# Editing a minibinder against a bacterial DUF4822 domain-containing protein

The target was a bacterial DUF4822 domain-containing protein: MKLKPIVAAVFALSTMMAFTAQANSTAKVEASAAVAKKLNAYEDIMVDKIWVTTEALDQDKKNVDPTNENVANFFGLAEYYPDGTFKMTTLDGKPKMQGDWSFSDDGKSRSITAKNDKGEVLFTRVVENVTVTPEEYTYRIYPAQDDKTKYFDIVHQVKK

The starting binder was: QELRDISEEELEAFLEELMKKGVDSPIELERELKKRYGEKNYKYLKEKYKDVLQEFKDIMMPP

Predicted structure:
């Protein structure tokens, strides 16, 4: 599977899902007509919102410049839908990724299954959630899996 | 280590392995590329295949 076809497929599908500009704040996402999944309490926090990456913090709680190549790609917009799907873009709205999402029952992890426009699984990723509240969603990434003392917290807030 | 003429196809095949392995940080991507190809080749690949590497980052490092 080549990267170029994967990226092209993701772009086409995200465009068709129409990140529309008509209600670009607070997600006037229509109540989904799709069959609603039963969401746990932490998942309920995430839906019906546009989450914006607003900062990245290192393990010393210091701000990392958003243009720093180690964190820049995590800056974007994310929407999580009640039917168990998600859509993510760059800050200026260009498609990045889409697929299926869930939180663990205790809210400590997010699982995403990235899919191309044919519905084929690209990868499944689990990240550690740090904060899950109506106003802030933060997860932690570890740049080196063999050194958990170094990490970045990727902070999201609800787009107003 | 000597510079090699690493093809786009070879790089893409390795990046697919990293995707399945779950490489989702720029630091880990850099570490894996240096481990696979060496420091000199990494610097060359980073410049020559900048767009391919950015596509990988766009996929693997979602908001």
């Amino acid at each position: 599977m080549k990267l170029k076809p994967i990226v092209a497929a993701v772009f086409a599908l995200s465009t068709m899902m129409a990140f529309t500009a008509q209600a670009n704040s607070t997600a006037k996402v229509e109540a989904s007509a799709a069959v609603a999944k039963k969401l746990n309490a932490y998942e309920d926090i995430m839906v019906d919102k546009i989450w914006v990456t607003t900062e990245a913090l290192d393990q010393d709680k210091k701000n990392v410049d958003p243009t720093n190549e180690n964190v820049a790609n995590f800056f974007g917009l994310a929407e999580y839908y009640p039917d168990g799907t998600f859509k993510m873009t760059t800050l200026d709205g260009k498609p990045k990724m889409q697929g299926d999402w869930s939180f663990s029952d205790d809210g400590k992890s997010r699982s995403i299954t990235a899919k191309n426009d044919k519905g084929e699984v690209l990868f499944t990723r689990v990240v550690e959630n740090v904060t899950v509240t109506p106003e802030e969603y933060t997860y932690r990434i570890y740049p080196a899996q063999d050194d958990k003392t170094k990490y970045f917290d990727i902070v999201h807030q609800v787009k107003k | 280590q000597e510079l090699r003429d690493i093809s786009e196809e070879e790089l893409e095949a390795f990046l697919e392995e990293l995707m399945k392995k779950g490489v989702d940080s720029p630091i880990e991507l850099e570490r894996e590329l240096k481990k696979r190809y060496g420091e000199k080749n990494y610097k060359y690949l980073k410049e020559k295949y900048k767009d391919v590497l950015q596509e990988f980052k766009d996929i693997m490092m979602p908001p």

All structures were computer models, and their effects on binding were predicted, never measured.

## I27→L

The predicted interaction with the target was essentially unaffected by I27→L. In the binder's second helix, isoleucine had rested against target N70 and P143, while leucine only grazed P143 and A144. That snugger fit apparently counted for little, and the starting design remained the baseline, our best so far.

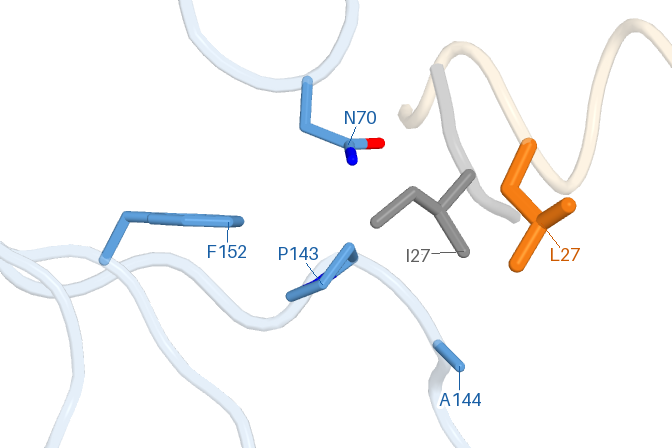
I27→L near target N70, P143 and A144, with the old side chain gray, the new one orange and target residues blue. Dashes in these pictures mark polar contacts in a single prediction; a bond that most other predictions lack is treated as absent in the text.

## R31→Q and P63→R

These replacements seemed to hurt predicted binding badly, and we kept neither. Binder R31, in the second helix, had formed a salt bridge with target D146. The terminal P63 had nestled against target G76, M88 and K96, its backbone hydrogen-bonding to R110, Y139 and H156. The variant could not be placed reliably, so we can only suspect the lost bridge, or a bulky positive residue in an already basic site.

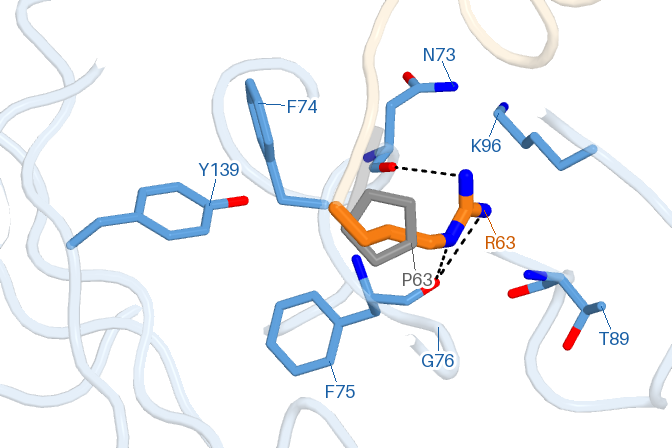
P63→R among target G76, K96 and Y139.

## E55→D

The E55→D variant brought no real predicted gain or loss, and the baseline stood. Glutamate in the third helix had leaned on target V7, whereas the shorter aspartate found no lasting partner, suggesting a dispensable contact.

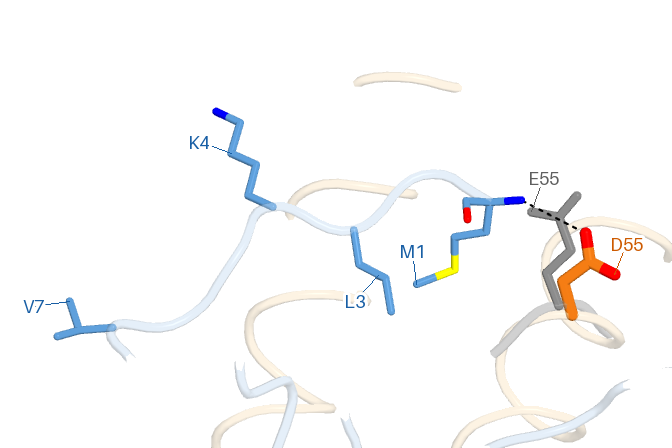
E55→D near target L3 and V7.

## M19→R and D24→V

For this variant, the interface was predicted to bind worse, so we set it aside. In the first helix, M19 had brushed the target's hydrophobic L3, I6, L122 and F123, and the binder's loop residue D24 had paired with target R125. No trustworthy arrangement emerged afterward. Either adding charge beside a greasy patch or removing the salt bridge could have been responsible.

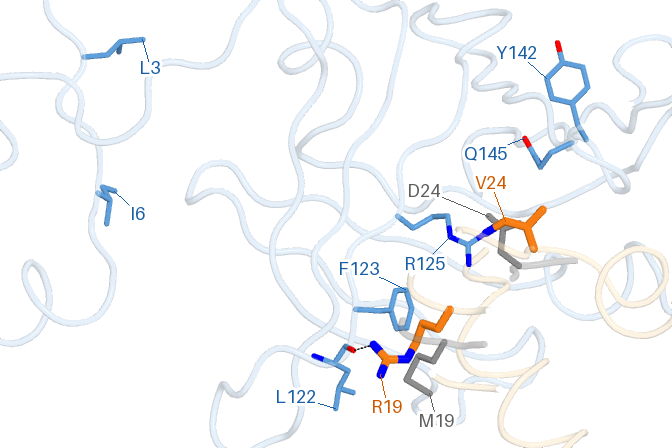
M19→R and D24→V with target L122, F123 and R125.

## D24→H and R31→P

Carrying D24→H and R31→P, the binder was expected to attach far less firmly, and the pair was dropped. Both replacements removed salt-bridging side chains, the partners of target R125 and D146, and proline can also disrupt a helix. With the variant's position on the target uncertain, we could not separate these explanations.

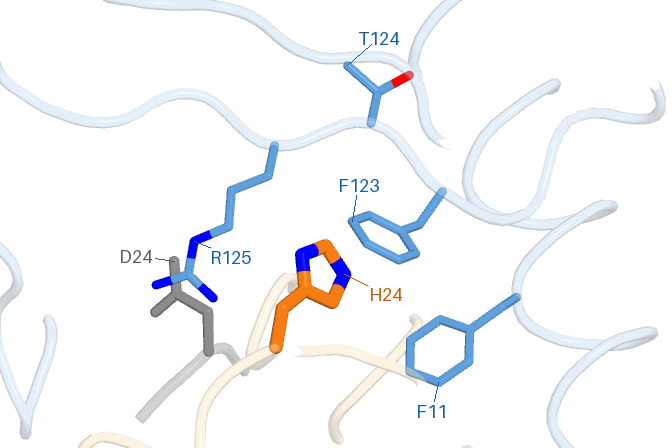
D24→H beside target F123 and R125.

## E12→R and M61→Q

Under these replacements, predicted binding was about the same, and we stayed with the baseline. In the first helix, E12 had only skimmed target K2 and K4, and arginine made no consistent contact. In the binder's tail, glutamine preserved methionine's contacts with target N73 and F74 and added a hydrogen bond to N73, without net benefit.

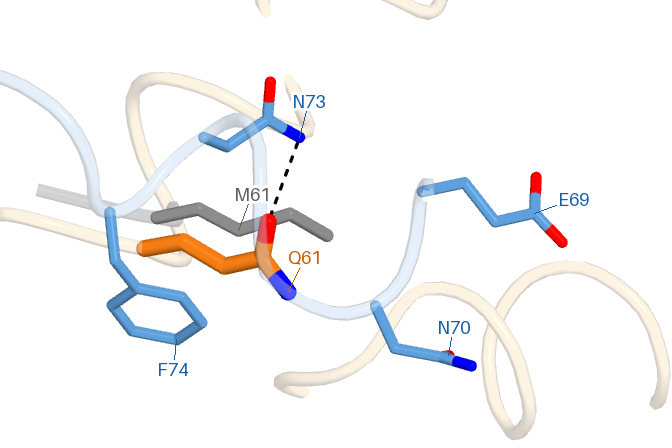
M61→Q beside target N73 and F74.

## E28→I and P62→R

The predicted interaction suffered greatly with E28→I and P62→R, and neither went forward. From the second helix, E28 had only lightly met target P143 and Q145. The tail's P62 had sat against target M88, with a backbone hydrogen bond to Y139. The new model was too uncertain to interpret, though arginine plausibly suited that largely nonpolar site poorly.

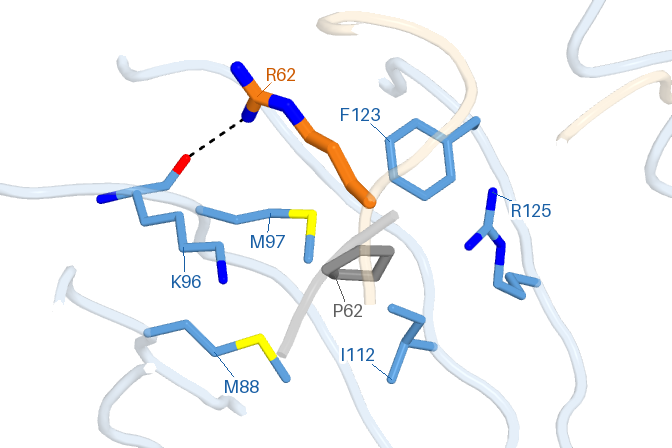
P62→R among target M88, I112 and F123.

## P26→A and P63→N

This pair seemed to help predicted binding and became the baseline. At the start of the second helix, alanine kept proline's contact with target E69 but lost N70. Asparagine at the terminus stayed against target G76 and M88, and added hydrogen bonds to K96 and the backbone of L77 and T89, although the bond to H156 disappeared. An amide can donate and accept hydrogen bonds as proline's ring cannot, which offered a likely explanation, but the step did not isolate either replacement.

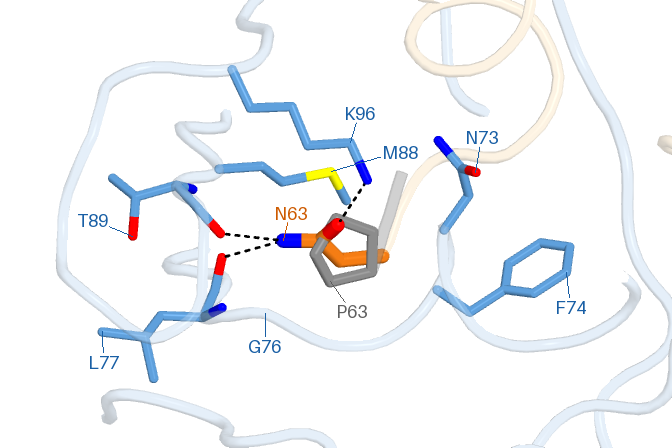
P63→N with target L77, T89 and K96.

## I59→K and N63→D

This variant was one to drop, with far worse predicted binding. In the third helix, I59 had lain against target M97 and L122, while lysine scarcely reached M97 and F123. Aspartate at the terminus gained a salt bridge with target K96 but lost the bond to T89's backbone. The bridge evidently did not rescue the pair, perhaps because hydrophobic contact was sacrificed.

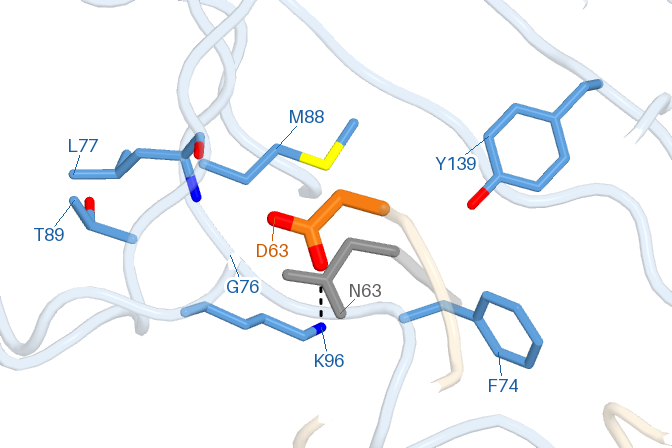
N63→D with target L77, T89 and K96.

## M19→R and M60→E

For this variant, the modelled interface bound far worse, and the baseline was retained. Both binder methionines, from the first and third helices, had touched target F123. The variant had no dependable placement, but charged side chains would presumably make poor neighbours for that aromatic ring.

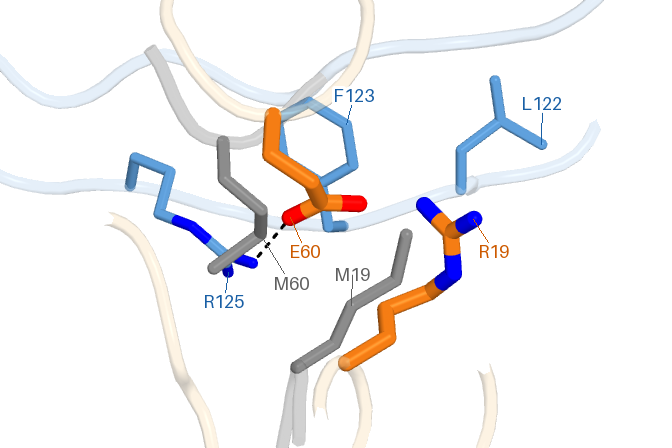
M19→R and M60→E around target L122 and F123.

## M61→G

Carrying M61→G, the binder was expected to attach about as firmly, so we did not adopt it. Glycine gave up the contacts with target N73 and F74, but its backbone hydrogen-bonded to K96, and binder M60 now met N73. As with glutamine earlier, methionine looked replaceable here.

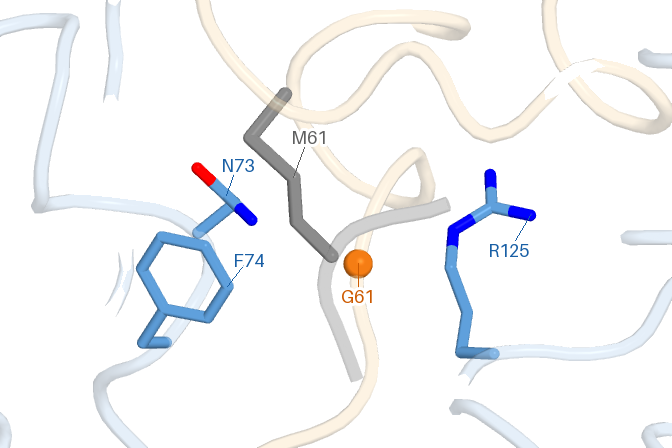
M61→G near target N73 and F74.

## D24→E and R31→K

Under these replacements, predicted binding was worse, and both were discarded. Each conserved its charge, yet only glutamate kept its salt bridge, to target R125. Lysine lost hold of target D146, which hinted that arginine's reach and geometry mattered, though glutamate's extra length might also have contributed.

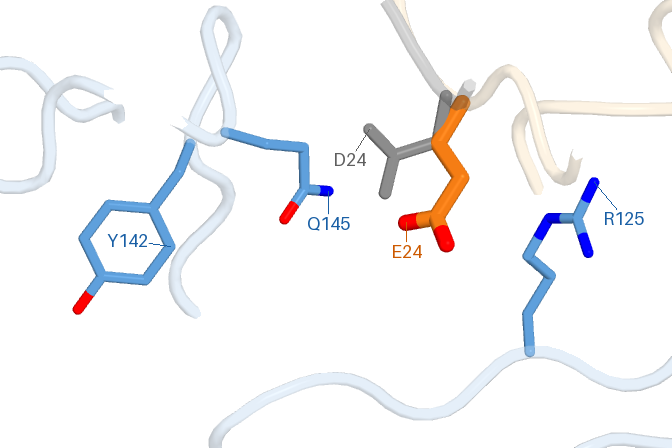
D24→E beside target R125.

## I27→Y and P62→L

The predicted interaction benefited from I27→Y and P62→L, giving us a new baseline. Isoleucine had been touching target N70; tyrosine lay against P143 and A144 while its backbone hydrogen-bonded to N70. Leucine kept proline's contacts with target M88, I112 and Y139, and also reached M97 and F123. Fuller occupation of that hydrophobic pocket probably helped, but tyrosine may have shared the credit.

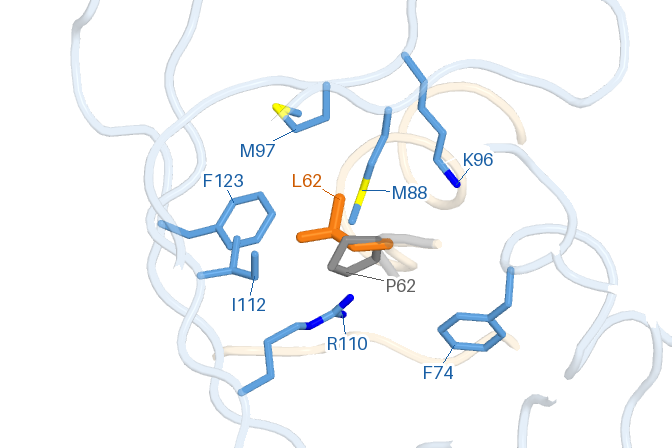
P62→L among target M88, M97, I112 and F123.

## A26→G and L62→V

These replacements seemed to hurt predicted binding severely and were left behind. Alanine had been resting on target E69 and N70, which glycine hardly touched, and the shorter valine lost leucine's contact with target M97. An underfilled pocket, a helix loosened by glycine, or both might explain the loss.

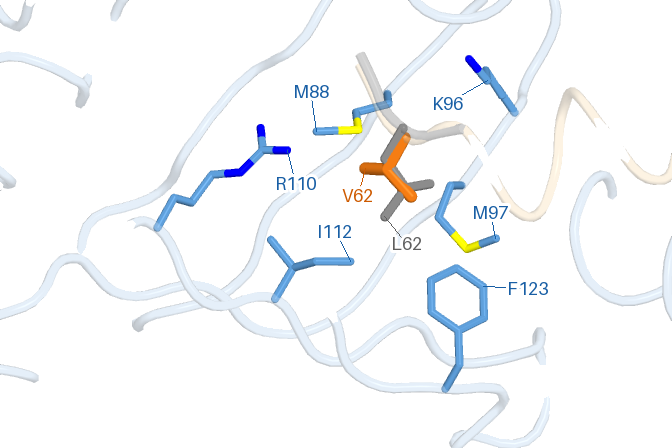
L62→V among target M88, M97 and F123.

## L62→D

The L62→D variant was another to drop, predicted to bind far worse. Aspartate formed salt bridges with target R110 and R125 and kept the backbone bond to Y139, but lost M97 and F123. Because it came alone, this replacement told us more: the bridges apparently could not repay the lost hydrophobic contact and the cost of pulling a charge out of water.

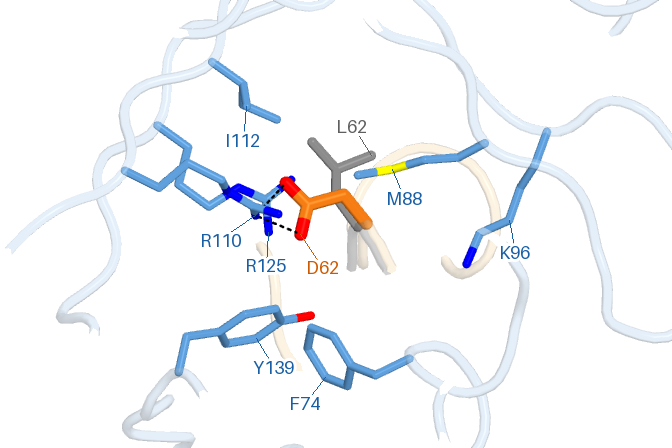
L62→D with target M88, R110 and R125.

## D58→L

For the D58→L variant, the interface was predicted to bind better, and it became the baseline. In the third helix, aspartate had hydrogen-bonded to target N73. Leucine instead settled against N73 and K96, with a backbone hydrogen bond to K96. Lysine's stem is nonpolar, which may explain why leucine suited this polar-looking spot.

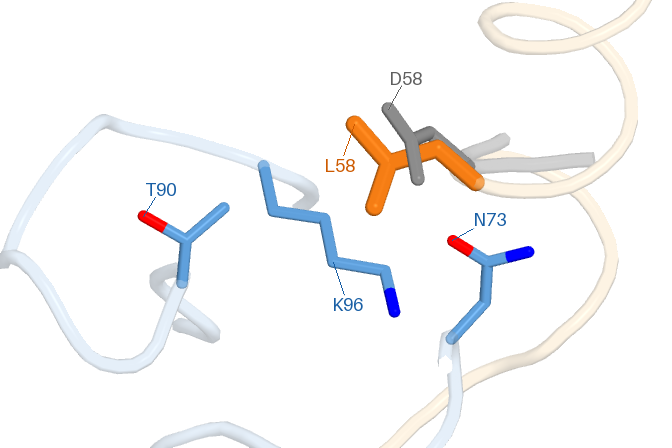
D58→L near target N73 and K96, with the old binder laid onto the new pose.

## What this target wants from a binder

The best design carried P26→A, I27→Y, D58→L, P62→L and P63→N. It was predicted to bind far better than the start, with a confidently modelled interface.

Its sequence was: QELRDISEEELEAFLEELMKKGVDSAYELERELKKRYGEKNYKYLKEKYKDVLQEFKLIMMLN

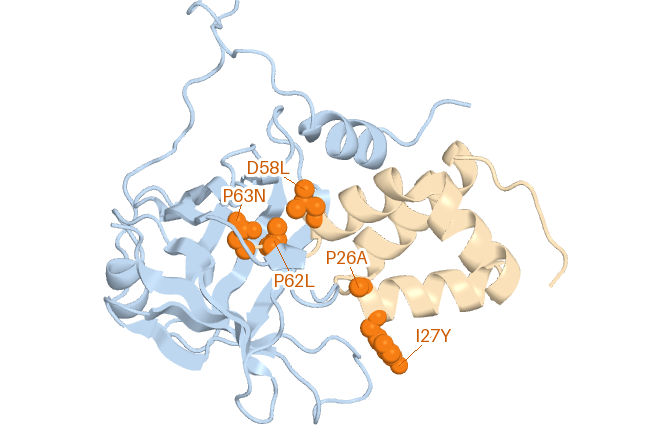
The final complex, with the target pale blue, the binder pale orange and side chains differing from the start as orange spheres.

The predictions favored a hydrophobic anchor at the binder's end: leucine at 62 among target M88, M97, I112 and F123, and leucine at 58 against N73 and K96. The best design also kept nonpolar side chains at binder positions 19, 59 and 60, facing the target's hydrophobic surface around M97 and F123.

In paired replacements, the predictions favored asparagine at binder position 63, hydrogen-bonding to target L77, T89 and K96, along with alanine at 26 and tyrosine at 27 near the target's loops. They also favored keeping binder D24 and R31 opposite target R125 and D146, although neither was changed alone. Binder positions 55 and 61 looked tolerant.

The clearest thing to avoid was aspartate at binder position 62, despite its salt bridges. Pairs that put charge at 19, 59, 60 or 63, put arginine at 62, or shrank 26 and 62 together also weakened predicted binding.